The target is a GYD domain-containing protein from a Verrucomicrobiota bacterium.

Target sequence: MPTFIMLTKIAPSFTRELLTVEELGREIGVRVRAHCPSVKWTAHYAILGPYDFMDIFEAKDQAEASEVALITSTVGGATTETWGGLPYEKFVEVAKDAAKP

Starting nanobody, numbered sequentially along the chain: QVKLEESGGGLVQAGGSLRLSCAASGSTISDYDIGWFRQAPGKEREFVADIGPSGAQTYYADSVKGRFTIYRDNYKNTVYLQMNSLKPEDTAVYYCNAFDSYTRPQYWGQGTQVTVSS

Every structure and every effect on binding described here is a computed prediction, with nothing measured.

Q: The starting nanobody is the first template, meaning the best design so far, and has no reliable docked position from which to read contacts. What happens with p.Asp50Tyr and p.Tyr59Val in CDR2, plus p.Ser101Asn and p.Arg104Ser in CDR3?

A: The variant is predicted to bind worse, and the template stays. Its placement is also uncertain, so contacts cannot explain the decline.

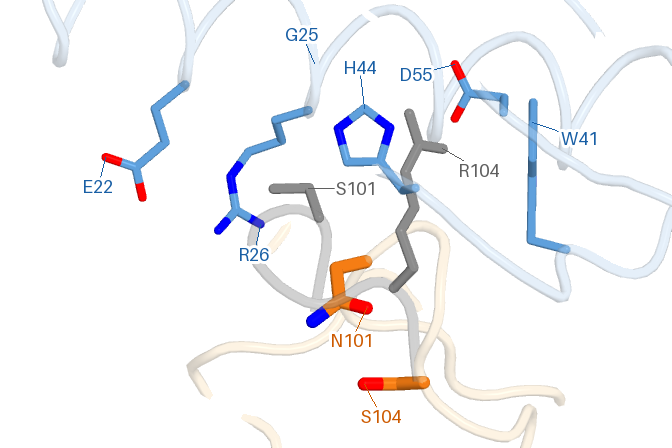
Binder mutations p.Arg104Ser and p.Ser101Asn are shown with target Glu22, Arg26, Trp41 and His44, with old side chains in gray, new ones in orange and target residues in blue. Dashes in these pictures mark polar contacts in a single prediction; only those that persist from model to model count as bonds in the text.

Q: With the old residues' contacts still unknown, how does p.Asp50Thr in CDR2 fare alongside p.Asn97Leu and p.Arg104Gln in CDR3?

A: By the model, this variant is less likely to bind, and it is dropped. Again no dependable complex emerges to suggest why.

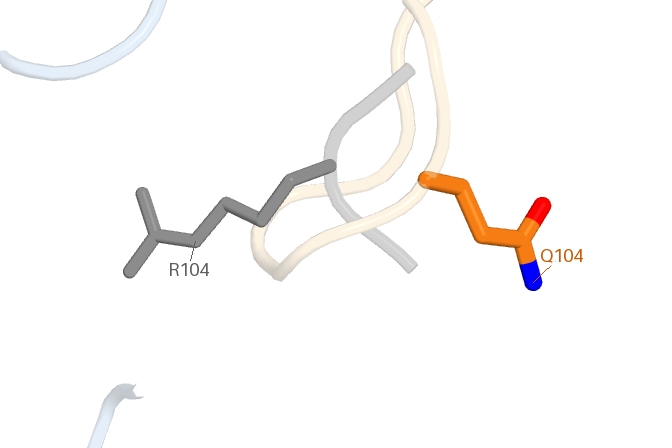
Binder mutation p.Arg104Gln is shown, with no target residue near enough to draw.

Q: Binder Gly52, in CDR2, has no established target partner. What does adding a small polar side chain through p.Gly52Ser do?

A: Predicted binding is about the same, and the docking remains unsettled. The template is unchanged.

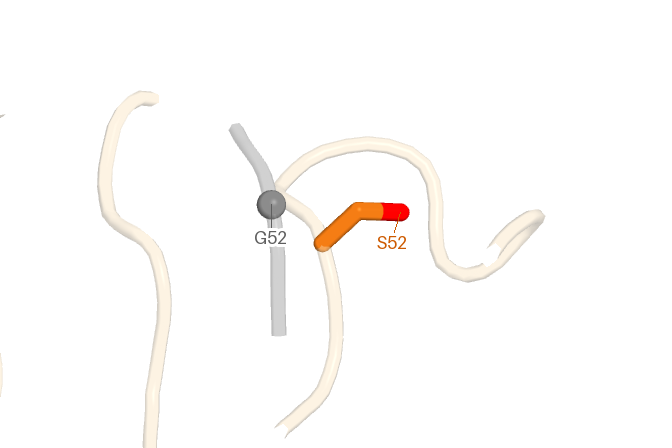
Binder mutation p.Gly52Ser appears without target residues, as none lies close by.

Q: What if p.Gly52Ser is combined with p.Ser54Lys in CDR2 and with p.Asn97Tyr and p.Arg104Tyr in CDR3, all at sites whose contacts are still undefined?

A: This variant is predicted to bind better and becomes the template, now with a credible pose. Binder Tyr97 lies against target Arg33 and hydrogen-bonds to it, while binder Tyr104 rests on target Trp41 and His44 in the strands. Ser52 and Lys54 make no lasting target contact. An aromatic ring plausibly suits the Trp41 and His44 patch, but no single mutation of the four can claim the gain.

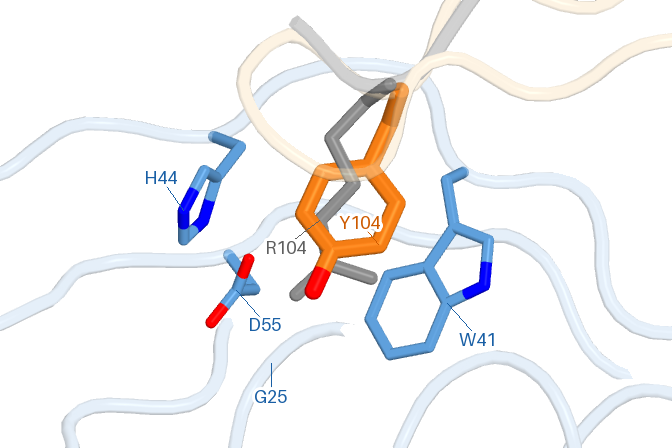
Binder mutation p.Arg104Tyr is shown with target Gly25, Trp41, His44 and Asp55.

Q: Binder Tyr97 in CDR3 both leans on and hydrogen-bonds to Arg33, in a target helix. How does p.Tyr97Arg compare?

A: The model makes it less likely to bind, so Tyr97 stays. Binder Arg97 finds no stable partner and the nanobody shifts: its Tyr104 leaves target His44, while its Tyr102 settles against that histidine and target Gly25. A positive side chain facing the target's arginine is probably repelled.

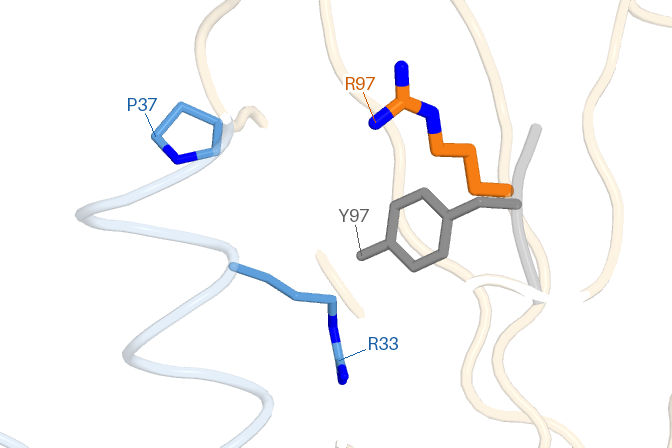
Binder mutation p.Tyr97Arg is shown beside target Arg33 and Pro37.

Q: Binder Tyr102 in CDR3 hydrogen-bonds to target Glu22. What comes of the larger ring in p.Tyr102Trp?

A: The variant is predicted to bind worse and is set aside. Trp102 lies against target Gly25 and Ile28 instead of bonding to Glu22. Elsewhere, binder Asp33 loses its salt bridge to target Arg33, and binder Phe37 parts from target Pro37. The bulky indole may fit only by disturbing the rest of the interface.

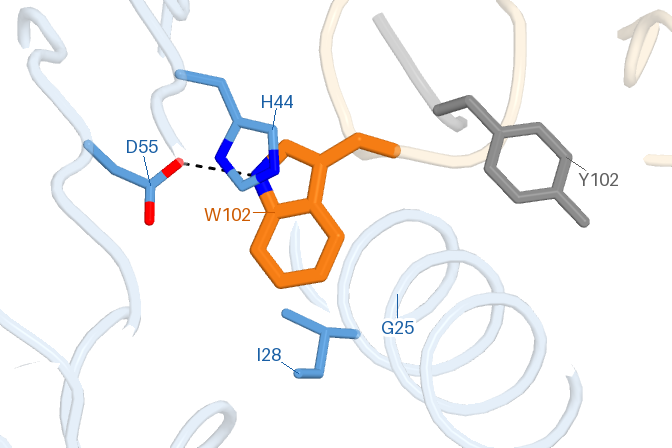
Binder mutation p.Tyr102Trp is shown with target Gly25, Ile28, His44 and Asp55.

Q: Binder Ile34 in CDR1 makes no consistent contact with the target. Does p.Ile34Met matter?

A: It does: the variant is more likely to bind, by the model, and Met34 enters the template. The methionine has no regular target partner either, so contacts do not explain the gain. This position usually points into a nanobody's core, and altered packing there might adjust the loops.

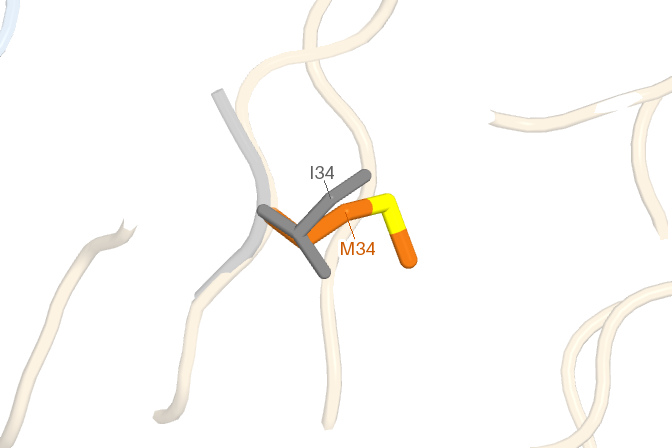
Binder mutation p.Ile34Met is shown, with the target too distant to draw.

Q: Next door in CDR1, binder Asp33 forms salt bridges with target Arg26 and Arg33. What is the effect of p.Asp33Tyr?

A: Predicted binding is far worse, and the model can no longer place the nanobody reliably. Asp33 is retained. A compact carboxylate seems well matched to this arginine-bearing helix, whereas tyrosine removes the charge and adds bulk.

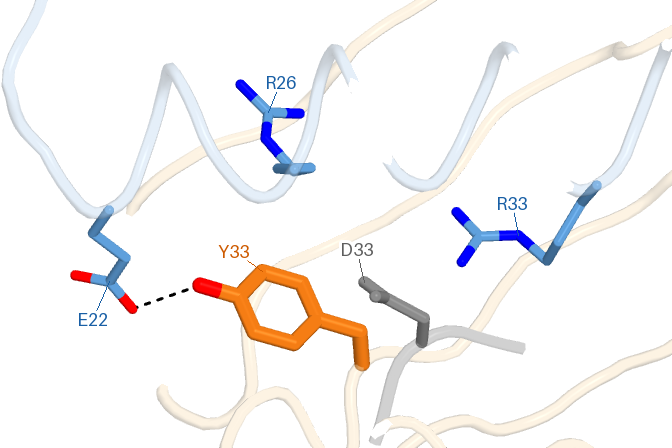
Binder mutation p.Asp33Tyr is shown with target Glu22, Arg26 and Arg33.

Q: Binder Tyr59 rests on target Val30 and Ala34, and binder Tyr97 engages target Arg33. In CDR3, Phe99 also lies against target Arg33 and Trp41, and Ser101 grazes target His44. What follows from p.Tyr59Val, p.Tyr97Asp, p.Phe99Leu and p.Ser101Thr together?

A: The variant is far less likely to bind, by the model, and is discarded with no trustworthy pose. Removing three aromatic rings at once probably strips away too much contact surface, though the individual effects cannot be separated.

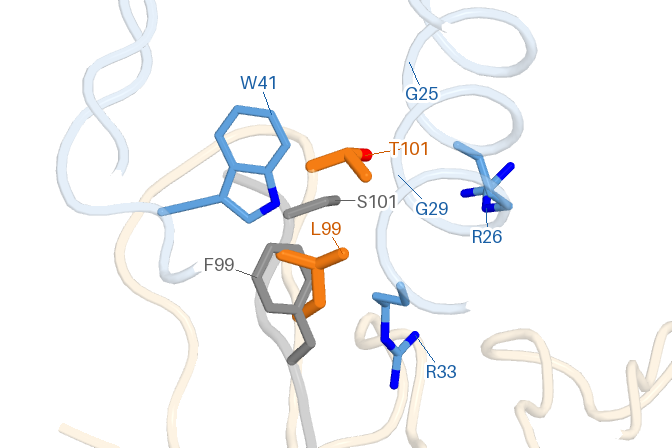
Binder mutations p.Phe99Leu and p.Ser101Thr are shown with target Gly25, Arg26, Gly29, Arg33 and Trp41.

Q: Binder Gln57 in CDR2 only brushes target Arg26, while binder Tyr97 has its ring and a hydrogen bond on target Arg33. How does p.Gln57Lys with p.Tyr97Asn turn out?

A: The pair is predicted to bind worse, leaving the template as it is. Asn97 keeps the hydrogen bond, but Lys57 holds on to nothing. Binder Pro53 and Phe99 gain contacts with target Arg26 and Gly29, respectively. However, binder Asp33 and Phe47 lose their interactions with target Arg33, and binder Phe37 leaves target Pro37. Lysine may be unwelcome near Arg26, though this variant alone cannot assign blame.

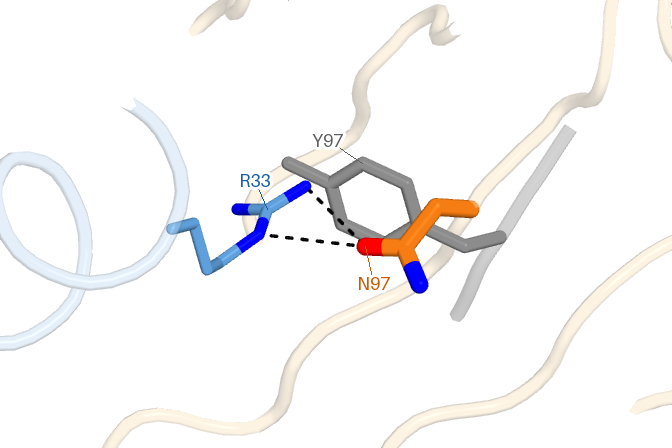
Binder mutation p.Tyr97Asn is shown next to target Arg33.

Q: Binder Tyr104 in CDR3 sits against target Trp41, Ala43 and His44. What does p.Tyr104His change?

A: Predicted binding hardly moves, and the template keeps Tyr104. The histidine covers the same three target residues, although binder Tyr102 loses its hydrogen bond to target Glu22. In this template, either flat ring appears to serve.

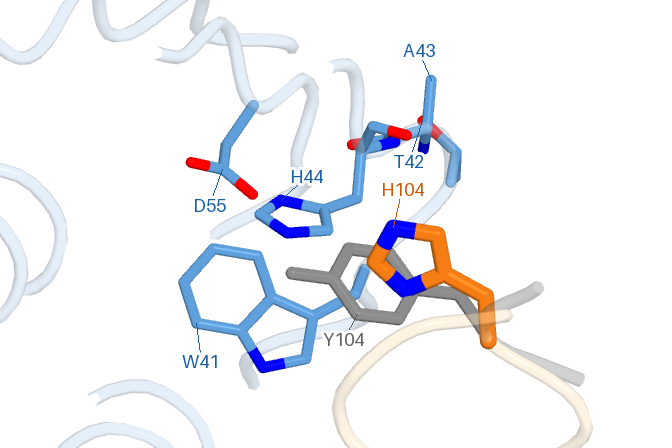
Binder mutation p.Tyr104His is shown with target Trp41, Thr42, Ala43, His44 and Asp55.

Q: Binder Asp50 in CDR2 touches target Val30 and forms a salt bridge with target Arg33. What does p.Asp50Tyr do on its own?

A: It is predicted to bind far worse, with no convincing docked arrangement, so Asp50 stays. Tyrosine probably both removes a charge partner for Arg33 and crowds the helix. Both earlier variants that replace this aspartate are also predicted to bind worse, though they carry other mutations.

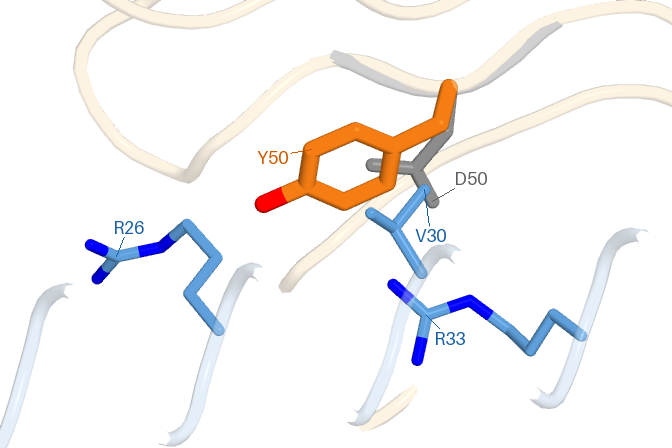
Binder mutation p.Asp50Tyr is shown with target Arg26, Val30 and Arg33.

Q: Binder Tyr59 contacts target Val30 and Ala34, binder Phe99 contacts target Arg33 and Trp41, and binder Tyr102 bonds to target Glu22. What results from p.Tyr59Ala, p.Phe99Val and p.Tyr102Leu?

A: This combination is less likely to bind, by the model, and is not kept. Ala59 only skims target Val30, Val99 scarcely reaches target Arg33, and Leu102 has no persistent contact. Binder Asp33 also loses its salt bridge to target Arg33. The smaller side chains seem to leave the interface underfilled, but their shares of the loss are unknown.

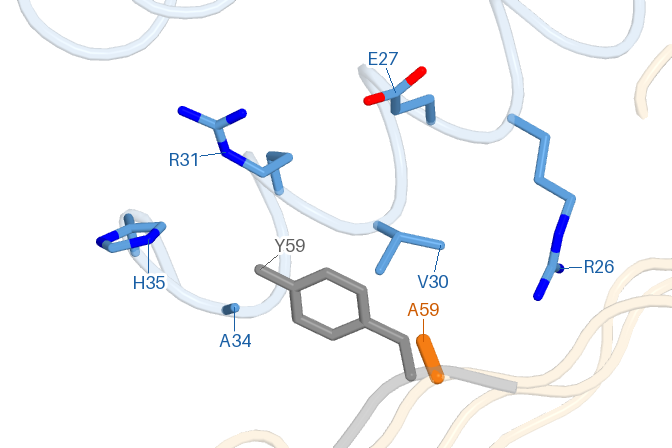
Binder mutation p.Tyr59Ala is shown with target residues including Glu27, Val30, Arg31 and Ala34.

Q: Binder Gln57 lightly touches target Arg26, and Pro105 in CDR3 has no regular target partner. What about p.Gln57His with p.Pro105Arg?

A: The variant is predicted to bind better, and both mutations join the template. His57 still only brushes target Arg26, Arg105 makes no lasting contact, and binder Asp33 even gives up its salt bridge to target Arg33. The contacts offer no explanation, although replacing a proline could change how CDR3 bends.

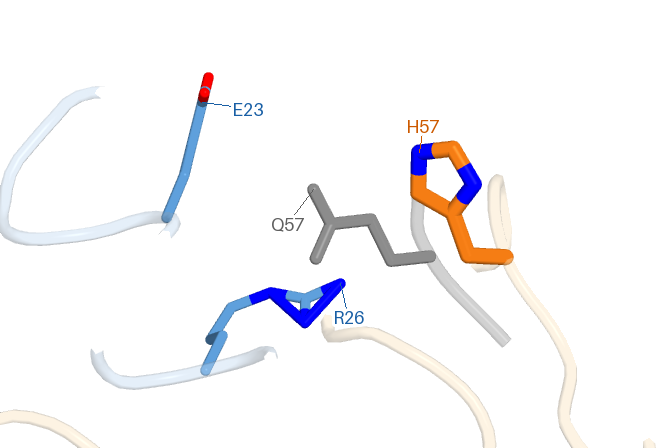
Binder mutation p.Gln57His is shown with target Glu23 and Arg26.

Q: Binder His57 grazes target Arg26, and binder Phe99 presses against target Arg33 and Trp41. How do p.His57Gln and p.Phe99Thr fare together?

A: By the model, binding becomes less likely, so His57 and Phe99 remain. Gln57 hydrogen-bonds to target Arg26 and binder Asp33 regains its bridge to target Arg33, but Thr99 touches Arg33 without reaching Trp41. The added polar contacts may not make up for the missing ring. Every variant that shrinks Phe99 loses ground in the predictions, though never with that mutation alone.

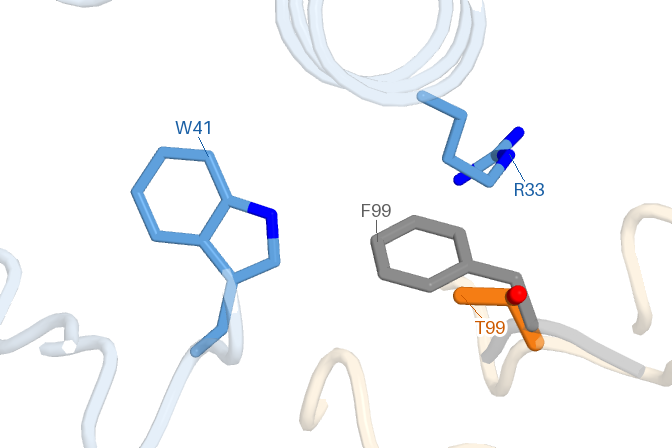
Binder mutation p.Phe99Thr is shown with target Arg33 and Trp41.

Q: Binder Tyr97 still lies along target Arg33 and hydrogen-bonds to it. What happens with p.Tyr97Asn by itself, restoring the starting residue?

A: This variant is predicted to bind better and becomes the template. Asn97 preserves the hydrogen bond. Binder Asp33, Glu44 and Phe99 gain contacts with target Val30, Lys60 and Gly29, respectively, while binder Phe47 leaves target Arg33 and binder Asp50 leaves target Val30. A smaller neutral partner for Arg33 may let its neighbors settle more closely. The earlier decline with this mutation could therefore reflect Lys57 or the different template.

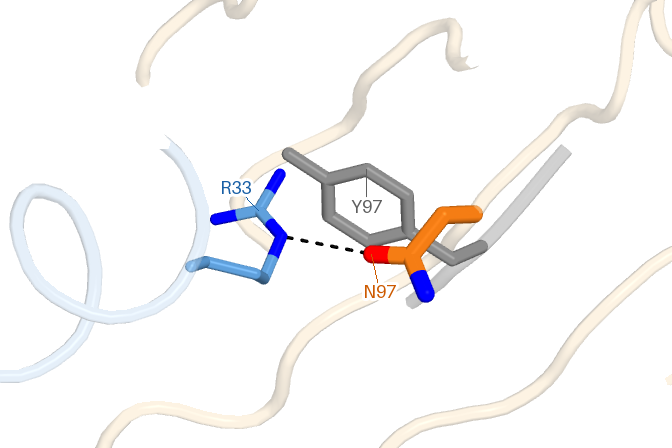
Binder mutation p.Tyr97Asn is shown on the current template with target Arg33.

Q: Binder Tyr59 now has no stable target contact, nor does Asp100 in CDR3, while Tyr102 touches and hydrogen-bonds to target Glu22. What do p.Tyr59His, p.Asp100Asn and p.Tyr102Leu bring?

A: The model makes this variant more likely to bind, and all three mutations are carried forward. Leu102 rests against target Glu22 with no hydrogen bond, and His59 and Asn100 make no lasting contact. Binder Asp33 gains a backbone hydrogen bond with target Arg33, while binder Glu44 and Gln106 lose packing against target Lys60 and Arg33, respectively. The bond to Glu22 is evidently dispensable here, but the contacts do not reveal which mutation helps.

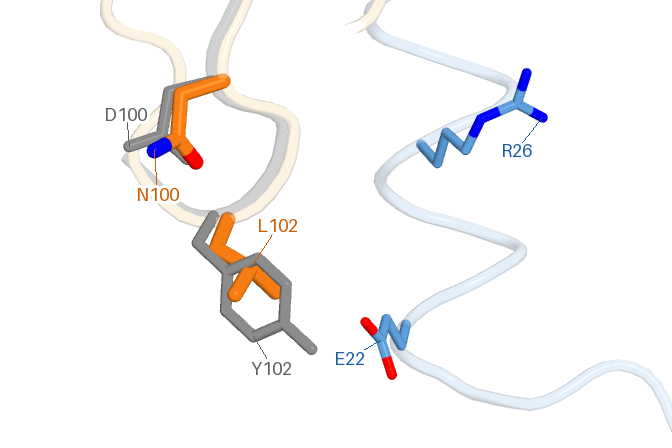
Binder mutations p.Tyr102Leu and p.Asp100Asn are shown with target Glu22 and Arg26.

Q: Binder Tyr104 now fits against target Gly25, Gly29, Trp41 and His44, and hydrogen-bonds to the backbone of both glycines. What does p.Tyr104Leu do?

A: The variant is predicted to bind far worse, and Tyr104 is kept. Leucine still touches target Trp41 and His44 but loses both glycines, and binder Gln106 loses its hydrogen bond to the backbone of target Val39. Glycines leave a helix's backbone exposed, and tyrosine can probably reach it from the strands with its polar tip. Given the earlier tolerance of histidine, a flat, polar ring seems to matter more than hydrophobicity alone.

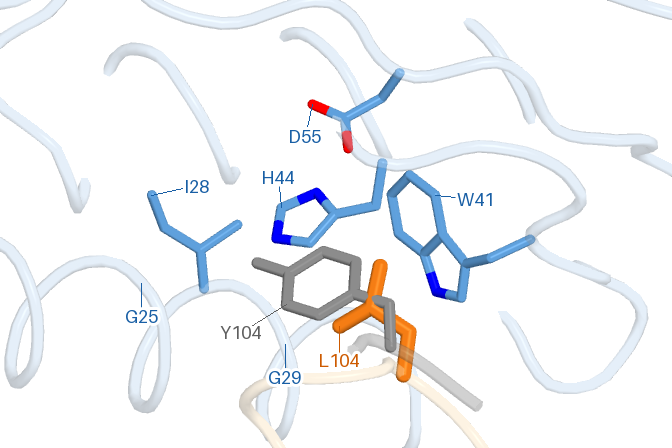
Binder mutation p.Tyr104Leu is shown with target Gly25, Ile28, Gly29, Trp41, His44 and Asp55.

The best design overall is the template carrying p.Ile34Met, p.Gly52Ser, p.Ser54Lys, p.Gln57His, p.Tyr59His, p.Asp100Asn, p.Tyr102Leu, p.Arg104Tyr and p.Pro105Arg. It is predicted to bind far better than the starting nanobody, and its interface is modelled with confidence.

Final sequence: QVKLEESGGGLVQAGGSLRLSCAASGSTISDYDMGWFRQAPGKEREFVADISPKGAHTHYADSVKGRFTIYRDNYKNTVYLQMNSLKPEDTAVYYCNAFNSLTYRQYWGQGTQVTVSS

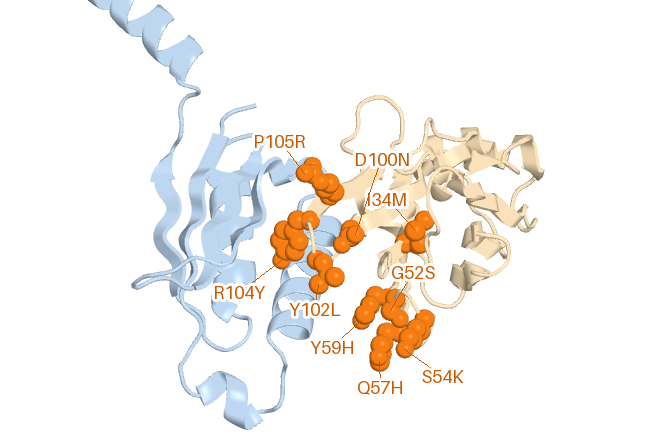
The whole final complex is shown with the target in pale blue, the binder in pale orange and side chains that differ from the start as orange spheres.

Against this target, the predictions favor small acidic side chains facing the helix arginines: binder Asp33 pairs with target Arg26, and binder Asp50 with target Arg33. They also favor a neutral hydrogen-bonding partner for that Arg33 at binder position 97, where asparagine does best in the later template. Aromatic residues supply the main packing, with binder Tyr104 spanning the helix glycines and target Trp41 and His44, and binder Phe99 covering target Gly29, Val30 and Arg33.

Around this center, the binder's framework residues Phe37, Phe47 and Glu44 meet target Pro37, Ala34 and Lys60, respectively, and binder Gln106 bonds to the backbone of target Val39, though none is tested by mutation. Away from the contacts, the model prefers methionine to isoleucine at binder position 34.

On the binder, the predictions weigh against tyrosine in place of Asp33 or Asp50, arginine at 97, tryptophan at 102, leucine at 104 and, less certainly, smaller side chains at 99.